# Designing a minibinder against a GyrI-like protein

The target is a GyrI-like domain-containing protein from Pseudomonadota.

Target sequence: MPMSAIERKVLEKEQPILFIRRRLSFADLQRTMGECFGALYGHGQAAGLAIAGLPVARFVSTGPGLWTVDFVMPLAASAESNGEMQMGVLPSGPVAFAVHHGAYDSLSETNAAIEGWIETNGFAVGGPPWESYVTSPGETPDPADWRTEVFWPLKS

Starting minibinder: MVKTVTFEVDGIRVFLVIRKKPDGKLKIFIGLTDKENPTNRASMTLDVNDLEALRVGLRGLEFGFDDMEQVKRLAERIVEEVEKFLS

Predicted structure:
């Protein structure tokens, strides 16, 4: 299976984050991701922030043209904004959730499947979805072993 | 009514989910992935009344790509698949 079963689950607490927001053309995601995560995690380490999780991309706007993406560093507690790095949260509450298996070339299929599941089960999308990159390509060289957690907020 | 279609245009893998809603309107998920660099991805969902509204919505691709002939070929192919679904 290229993905886990889709499930509804409840996130019990908001997740404090620092994030960088970018408006991207199609070809920019890979480069911008590397730059933004490098900047975020470098700052977190240098400033002694309590880094609380794996890199996240939040897809704020997916309309035609430019795509607005948040590159997110989870934190154990709120921190000060720093230049283009903004303090915020990932929401609590119900989500549709699945784990994507393998390389990124089929992530659109996983996201489409979750969106379809939401509709078929009578739920509604409640906010921008996000992906948590729970494997590192440097520590996990075989793309078949990569895992990406995919979250779609649901309206309560 | 739902149809899933996958195709490739100029190195871009297109994953298309076409839904016809009970009121006759269309909901179309469009996933785009660069085959050479799959981290380069984008998606959109268009909720449109008809094919003309779809064509208008797809012009938005012009802002996300540098090659206008590529955008034209992507849009034409997406419209073609939706037309097949409706026929």
């Amino acid at each position: 299976m290229p993905m886990s079963a889709i499930e509804r689950k409840v996130l019990e607490k908001e997740q404090p984050i620092l994030f960088i927001r970018r408006r991207l053309s199609f070809a920019d995601l890979q480069r911008t991701m590397g730059e933004c995560f490098g900047a975020l995690y470098g700052h977190g380490q240098a400033a002694g922030l309590a880094i609380a999780g794996l890199p996240v991309a939040r897809f704020v706007s997916t309309g035609p043209g430019l795509w607005t993406v948040d590159f997110v560093m989870p934190l154990a507690a709120s921190a000060e904004s720093n230049g283009e790095m903004q303090m915020g949260v990932l929401p609590s509450g119900p989500v549709a959730f699945a784990v994507h298996h393998g390389a990124y070339d089929s992530l659109s299929e996983t996201n489409a499947a979750i969106e379809g599941w939401i509709e078929t089960n009578g739920f509604a999308v409640g906010g921008p979805p996000w992906e948590s990159y729970v494997t590192s390509p440097g520590e996990t060289p075989d793309p078949a072993d990569w895992r990406t957690e995919v979250f779609w907020p649901l309206k309560s | 009514m739902v149809k899933t279609v996958t195709f490739e245009v100029d190195g871009i893998r297109v994953f298309l989910v076409i839904r016809k809603k009970p009121d006759g309107k269309l909901k179309i998920f469009i996933g785009l992935t660069d085959k050479e660099n799959p981290t380069n991805r984008a998606s959109m969902t268009l909720d449109v009344n008809d094919l003309e509204a779809l064509r208008v919505g797809l012009r938005g691709l012009e802002f996300g790509f540098d090659d206008m002939e590529q955008v034209k070929r992507l849009a034409e192919r997406i419209v073609e698949e939706v037309e097949k679904f409706l026929s």

Every structure and outcome here is a computer prediction, not a measurement.

## Alanine 42 to methionine, methionine 44 to phenylalanine

On the binder's fourth strand, Ala42 rests against target Trp67, and Met44 against target Gly63 and Pro64. Grafting both changes onto the starting design improves its predicted grip.

Met42 keeps target Trp67 and reaches Ser25 and Phe26, while Phe44 adds target Thr62. Binder Leu61 meets target Pro64, though binder Phe63 and Gly64 each lose a contact. The larger nonpolar side chains probably cover the surface better, but neither can be credited alone. This variant becomes the reference, the design on which further changes are made.

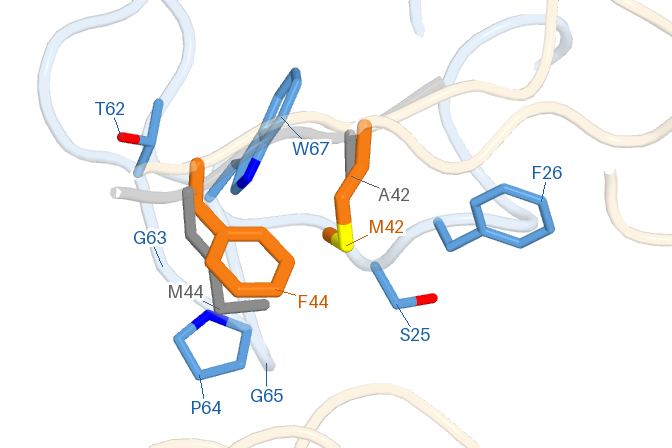
Alanine 42 to methionine and methionine 44 to phenylalanine, with old side chains gray, new ones orange, and target residues including Phe26, Pro64 and Trp67 blue. In every panel, a dashed line is a polar contact in that particular model; some don't hold up in repeat predictions, and the text doesn't count them.

## Phenylalanine 29 to tyrosine, phenylalanine 44 to aspartate

Binder Phe29, on the third strand, touches target Ser108, Asn111 and Ala112, while Phe44 covers target Thr62 through Pro64. Carrying both changes, the binder forms a predicted interaction that roughly matches that of the reference, which stays.

Tyr29 trades its contact with target Asn111 for a hydrogen bond to the Ser108 backbone. Asp44 loses target Thr62, and binder Gly64 gains backbone hydrogen bonds to target Phe26 and Gly65. New polar bonds may offset lost packing.

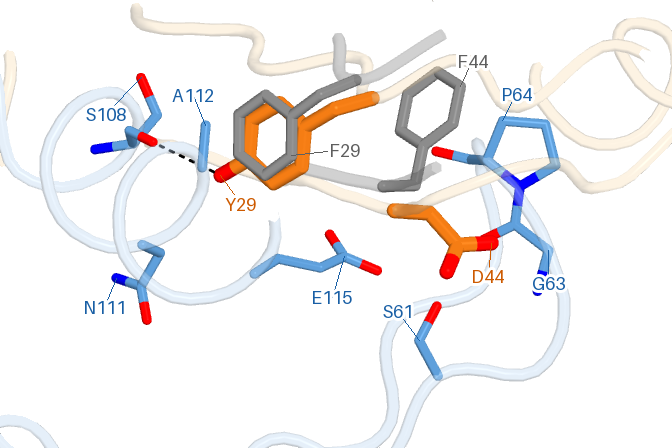
Phenylalanine 29 to tyrosine and phenylalanine 44 to aspartate, with target Gly63, Pro64, Ser108 and Ala112.

## Isoleucine 12 to phenylalanine, threonine 45 to leucine

Ile12, on the binder's second strand, leans on target Phe26, and Thr45, on the fourth, hydrogen-bonds to target Glu115. For this variant, the computed strength of binding persists, and the reference is kept.

The binder sits differently, however. Phe12 has no stable partner, and Leu45, which lacks a hydroxyl, only grazes target Ala39. The tie therefore says little about whether the original arrangement tolerates these changes.

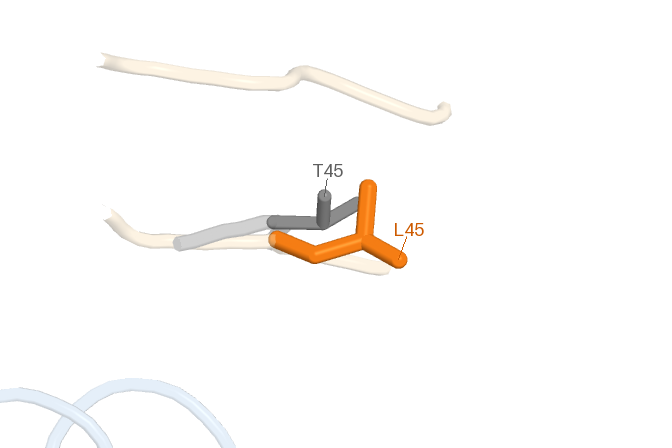
Threonine 45 to leucine, with the old binder superimposed on the new pose and no target residue near enough to draw.

## Phenylalanine 44 to methionine, glycine 64 to valine

Binder Phe44 lies over target Thr62 through Pro64. Gly64, in the binder's first helix, brushes target Ser25, Phe26 and Gly65. This form of the binder is predicted to grip far less tightly, and is dropped.

Met44 holds no lasting contact, and Val64 only skims target Phe26 and Gly65. Binder Asn37 loses its hydrogen bond to target Gln30, and Leu61 leaves target Pro64. Branched valine may fit poorly where the backbones approach, but its effect cannot be separated from the loss of the ring.

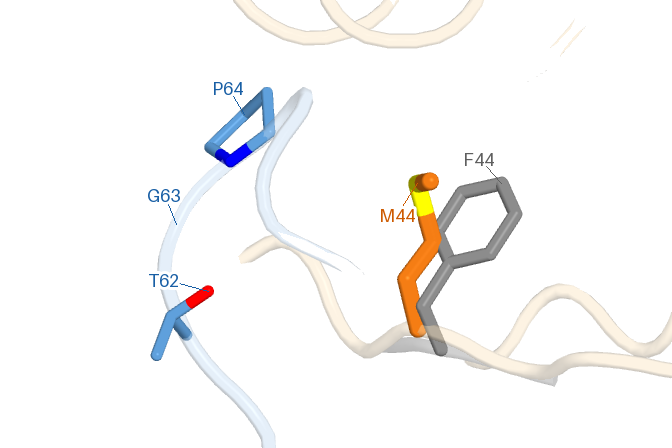
Phenylalanine 44 to methionine, with target Thr62, Gly63 and Pro64.

## Serine 43 to aspartate

Ser43, on the binder's fourth strand, lightly touches target Thr62, Trp67 and Ser108. Grafting aspartate onto the reference here greatly loosens its modelled grip, so the reference stands.

The variant cannot be placed on the target with confidence, so contacts offer no explanation. A partly buried charge may be costly in this particular sequence.

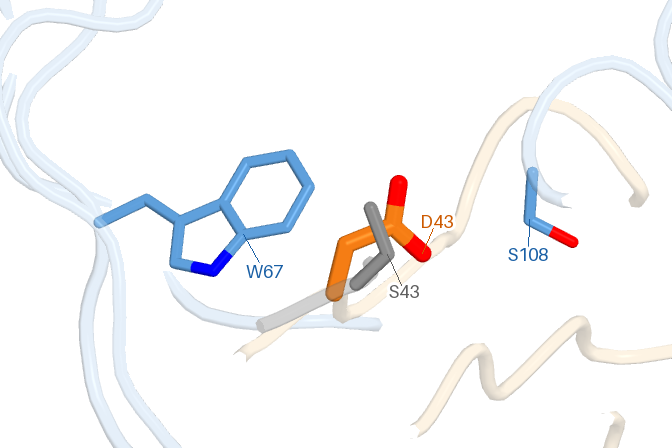
Serine 43 to aspartate, overlaid on the earlier design's pose, with target Trp67 and Ser108.

## Phenylalanine 29 to tyrosine, phenylalanine 65 to tyrosine

Binder Phe29 meets the target helix at Ser108, Asn111 and Ala112, and Phe65, in a binder loop, meets target Phe26. Carrying both tyrosines, the binder is expected to interact far more weakly than the reference. Neither is kept.

Tyr29 again bonds to the backbone of target Ser108, and Tyr65 still touches target Phe26, so the contacts do not explain the drop. Since Tyr29 also appears in a neutral pair, suspicion falls on the hydroxyl at binder position 65, though that change is not isolated.

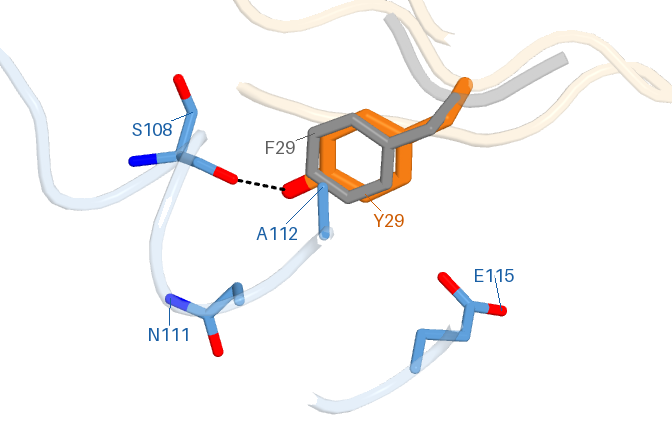
Phenylalanine 29 to tyrosine, with target Ser108, Asn111, Ala112 and Glu115.

## Aspartate 34 to asparagine

Asp34, on the binder's third strand, lies against target Phe26. For the asparagine variant, predicted binding strength holds steady, and the reference remains.

Asn34 makes the same contact, while binder Arg41 loses one with target Leu29. The two side chains have similar shapes, which suggests that the charge matters little here.

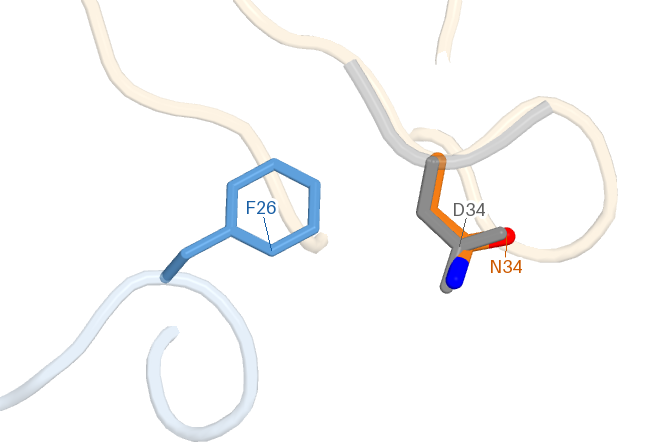
Aspartate 34 to asparagine, with target Phe26.

## Lysine 20 to glutamate

Lys20, on the binder's second strand, has no regular partner on the target. The glutamate form is modelled to grip about as tightly, and is not adopted.

Glu20 also stays clear of the target, although binder Met42 picks up target Leu66. The charge reversal is probably too far from the interface to matter.

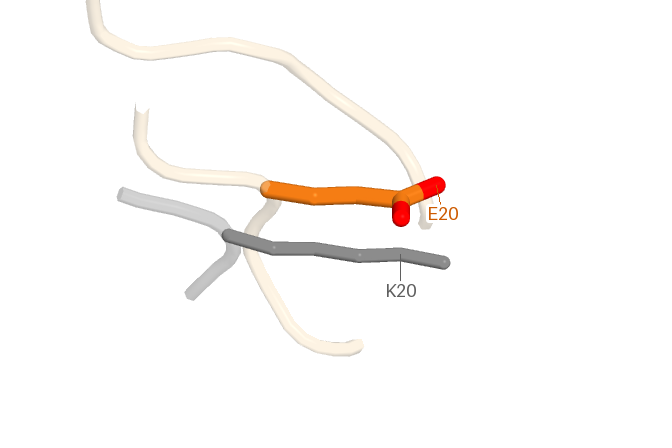
Lysine 20 to glutamate, with no target residue close enough to show.

## Glycine 57 to arginine

Gly57, in the binder's first helix, makes only glancing contact with target Pro64. Grafting arginine onto this position improves the predicted grip, giving a new reference.

Arg57 also just grazes target Pro64, so the contacts leave the gain unexplained. Arginine favors helices much more than glycine does, and may steady the one facing this target loop.

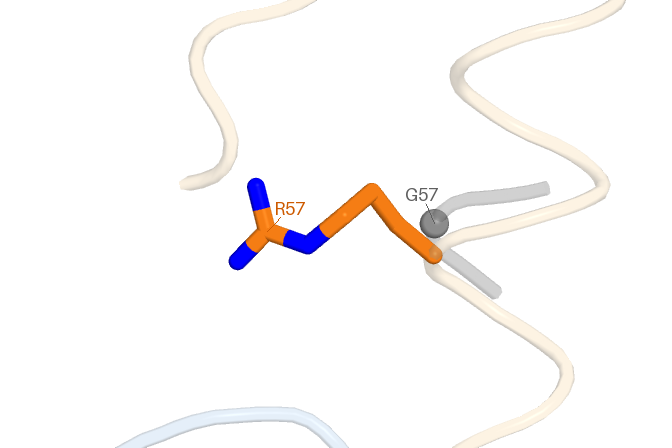
Glycine 57 to arginine, with no target residue near enough to draw.

## Arginine 19 to methionine, serine 43 to valine

Arg19, on the binder's second strand, forms a salt bridge with target Glu119, while Ser43 skims target Thr62, Trp67 and Ser108. Carrying both changes, the binder forms a far weaker computed interaction than the reference, and the pair is discarded.

Met19 loses steady contact with the target. Val43 presses against target Trp67 and Ser108, with a backbone hydrogen bond to Trp67, but binder Thr45 no longer packs against target Glu115. The lost salt bridge is a plausible cause, though valine may share the blame.

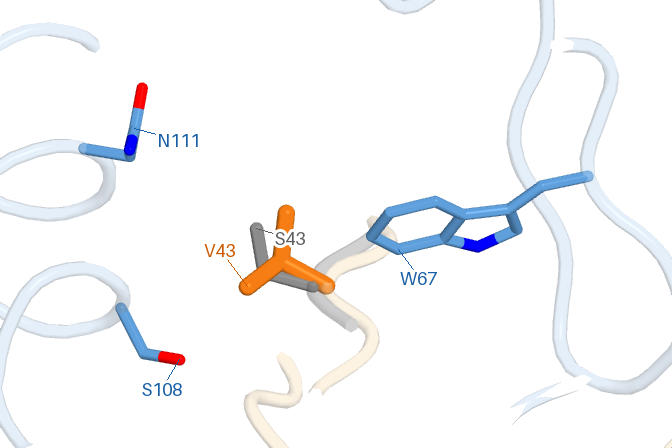
Serine 43 to valine, with target Trp67, Ser108 and Asn111.

## Phenylalanine 15 to arginine

Phe15, on the binder's second strand, rests on target Glu109. For the arginine variant, the predicted strength of binding shrinks sharply, so Phe15 stays.

Arg15 keeps that contact and adds a salt bridge to target Glu109. Binder Thr33 gains a hydrogen bond to the backbone of target Asp105, while binder Asn40 loses one to that of target Leu29. A charge pair apparently cannot replace the packing of a broad, nonpolar ring.

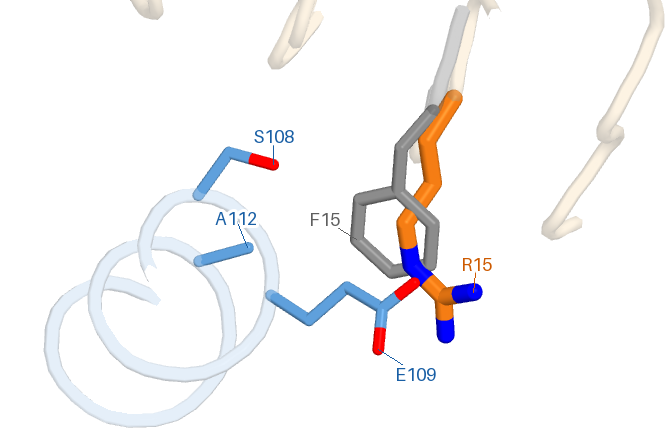
Phenylalanine 15 to arginine, with target Ser108, Glu109 and Ala112.

## Phenylalanine 15 to asparagine, phenylalanine 63 to isoleucine

Binder Phe15 contacts target Glu109, and Phe63, in the binder's first helix, brushes target Gly65 and Leu66. This form is predicted to grip less tightly, and is set aside.

Asn15 still meets target Glu109, and Ile63 sits more firmly on target Gly65 and Leu66, so the contacts show no obvious loss. A preference for the ring at binder position 15 would fit both replacements there, although Ile63 may contribute.

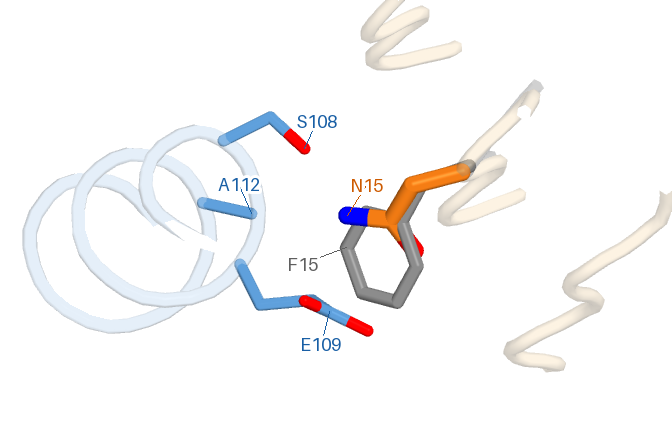
Phenylalanine 15 to asparagine, with target Ser108, Glu109 and Ala112.

## Serine 43 to aspartate, phenylalanine 63 to glutamate

Both binder residues make only light contact, Ser43 with target Thr62, Trp67 and Ser108, and Phe63 with target Gly65 and Leu66. Grafting the two acids onto the reference improves its computed grip, and this variant becomes the reference.

Asp43 packs against target Ser108 and hydrogen-bonds to it, while Glu63 lies along target Leu66. A carboxylate is a good hydrogen-bond acceptor, which may help. Yet the earlier Asp43 variant, lacking Arg57 and Glu63, fares far worse than its own reference. Aspartate's value seems to depend on one or both of these binder residues.

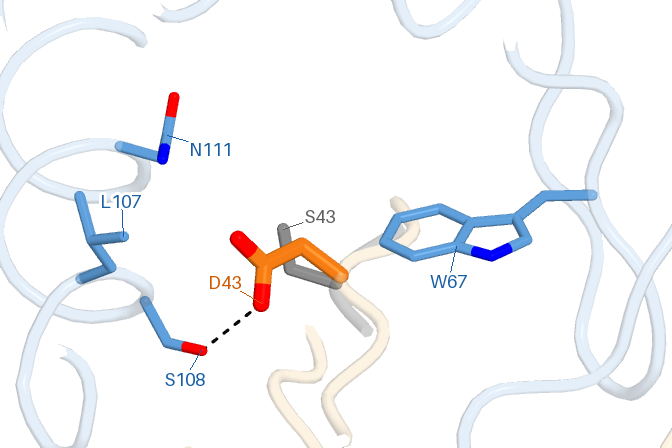
Serine 43 to aspartate, with target Trp67, Leu107, Ser108 and Asn111.

## Glycine 64 to alanine, aspartate 66 to glutamate

Binder Gly64 grazes target Ser25, Gly65 and Leu66, while Asp66, in the following binder loop, has no stable contact. Carrying both changes, the binder roughly matches the reference in predicted binding, and does not replace it.

Ala64 makes a backbone hydrogen bond with target Phe26 and touches target Gly65, while Glu66 stays free. Binder Glu63 gains a salt bridge to target Arg23, and Arg41 reaches target Trp67, but binder Thr39 and Met42 lose contacts. Gains and losses appear to cancel.

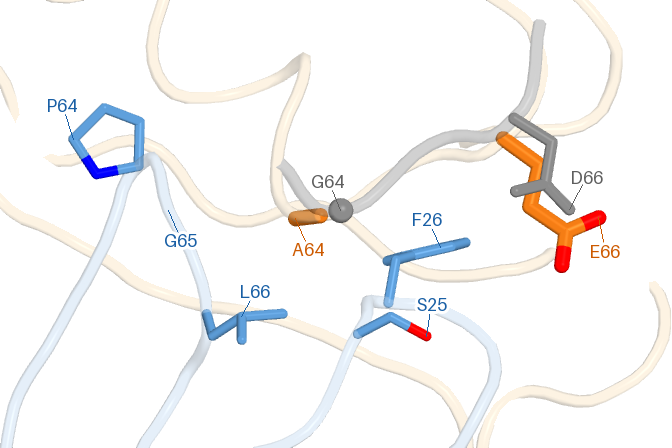
Glycine 64 to alanine and aspartate 66 to glutamate, with target Ser25, Phe26, Gly65 and Leu66.

## Glycine 64 to alanine

Here binder Gly64, lightly touching target Ser25, Gly65 and Leu66, changes alone. The alanine form is expected to grip about as tightly, leaving the reference in place.

Ala64 again bonds to the backbone of target Phe26, and binder Arg41 meets target Trp67. However, binder Gly60 loses its backbone bond to target Gly65, and Met42 leaves target Gly65 and Leu66. A methyl group seems to fit, but only exchanges one set of contacts for another.

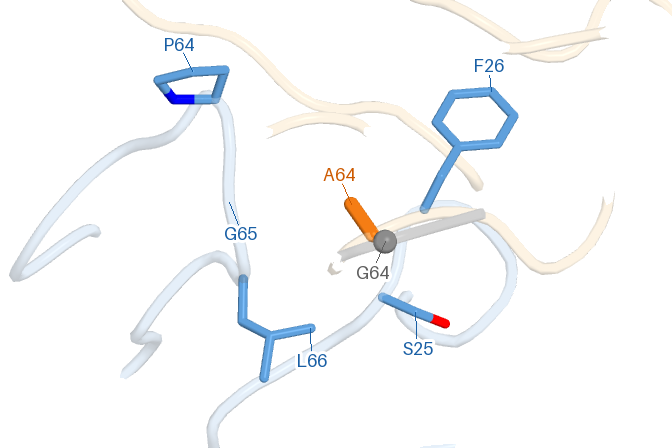
Glycine 64 to alanine, with target Ser25, Phe26, Gly65 and Leu66.

## What this target wants from a binder

The best design combines alanine 42 to methionine, serine 43 to aspartate, methionine 44 to phenylalanine, glycine 57 to arginine and phenylalanine 63 to glutamate. Its interface is modelled confidently, and its predicted binding is far better than the start's.

Final sequence: MVKTVTFEVDGIRVFLVIRKKPDGKLKIFIGLTDKENPTNRMDFTLDVNDLEALRVRLRGLEEGFDDMEQVKRLAERIVEEVEKFLS

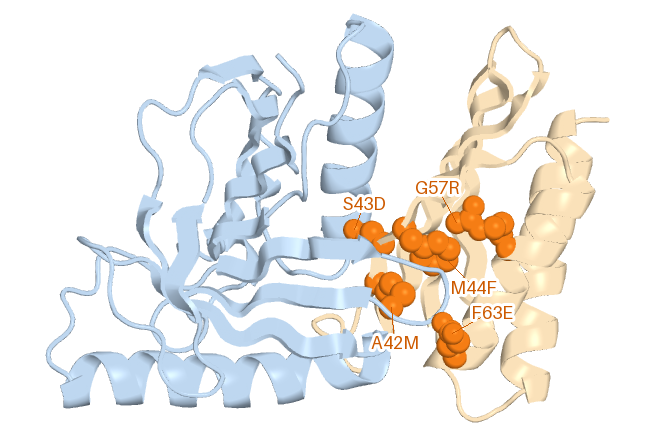
The final complex, with the target pale blue, the binder pale orange and the side chains that differ from the start as orange spheres.

The predictions favor large nonpolar side chains on the binder's fourth strand, with Met42 against target Phe26 and Trp67, and Phe44 over target Thr62 through Pro64. The evidence is for the pair, and aspartate at 44 is tolerated alongside Tyr29. They also favor arginine over glycine at binder position 57 and, in that background, acids at 43 and 63 together.

Along the target helix, the modelled interface rests on binder rings Phe15 and Phe29, flanked by binder Arg13, Thr45 and Lys27, which pair with target Glu109, Glu115 and Glu119 respectively. Binder Ile12 and Phe65 give target Phe26 nonpolar neighbors. Binder Asn40 bonds to the target backbone and Arg41 pairs with target Glu131, though neither is tested.

The predictions argue against arginine, and probably other polar residues, at binder position 15, and against Asp43 without its companion changes. Less certainly, because each comes from a paired change, they disfavor valine at binder positions 43 and 64, tyrosine at 65, and the loss of Arg19.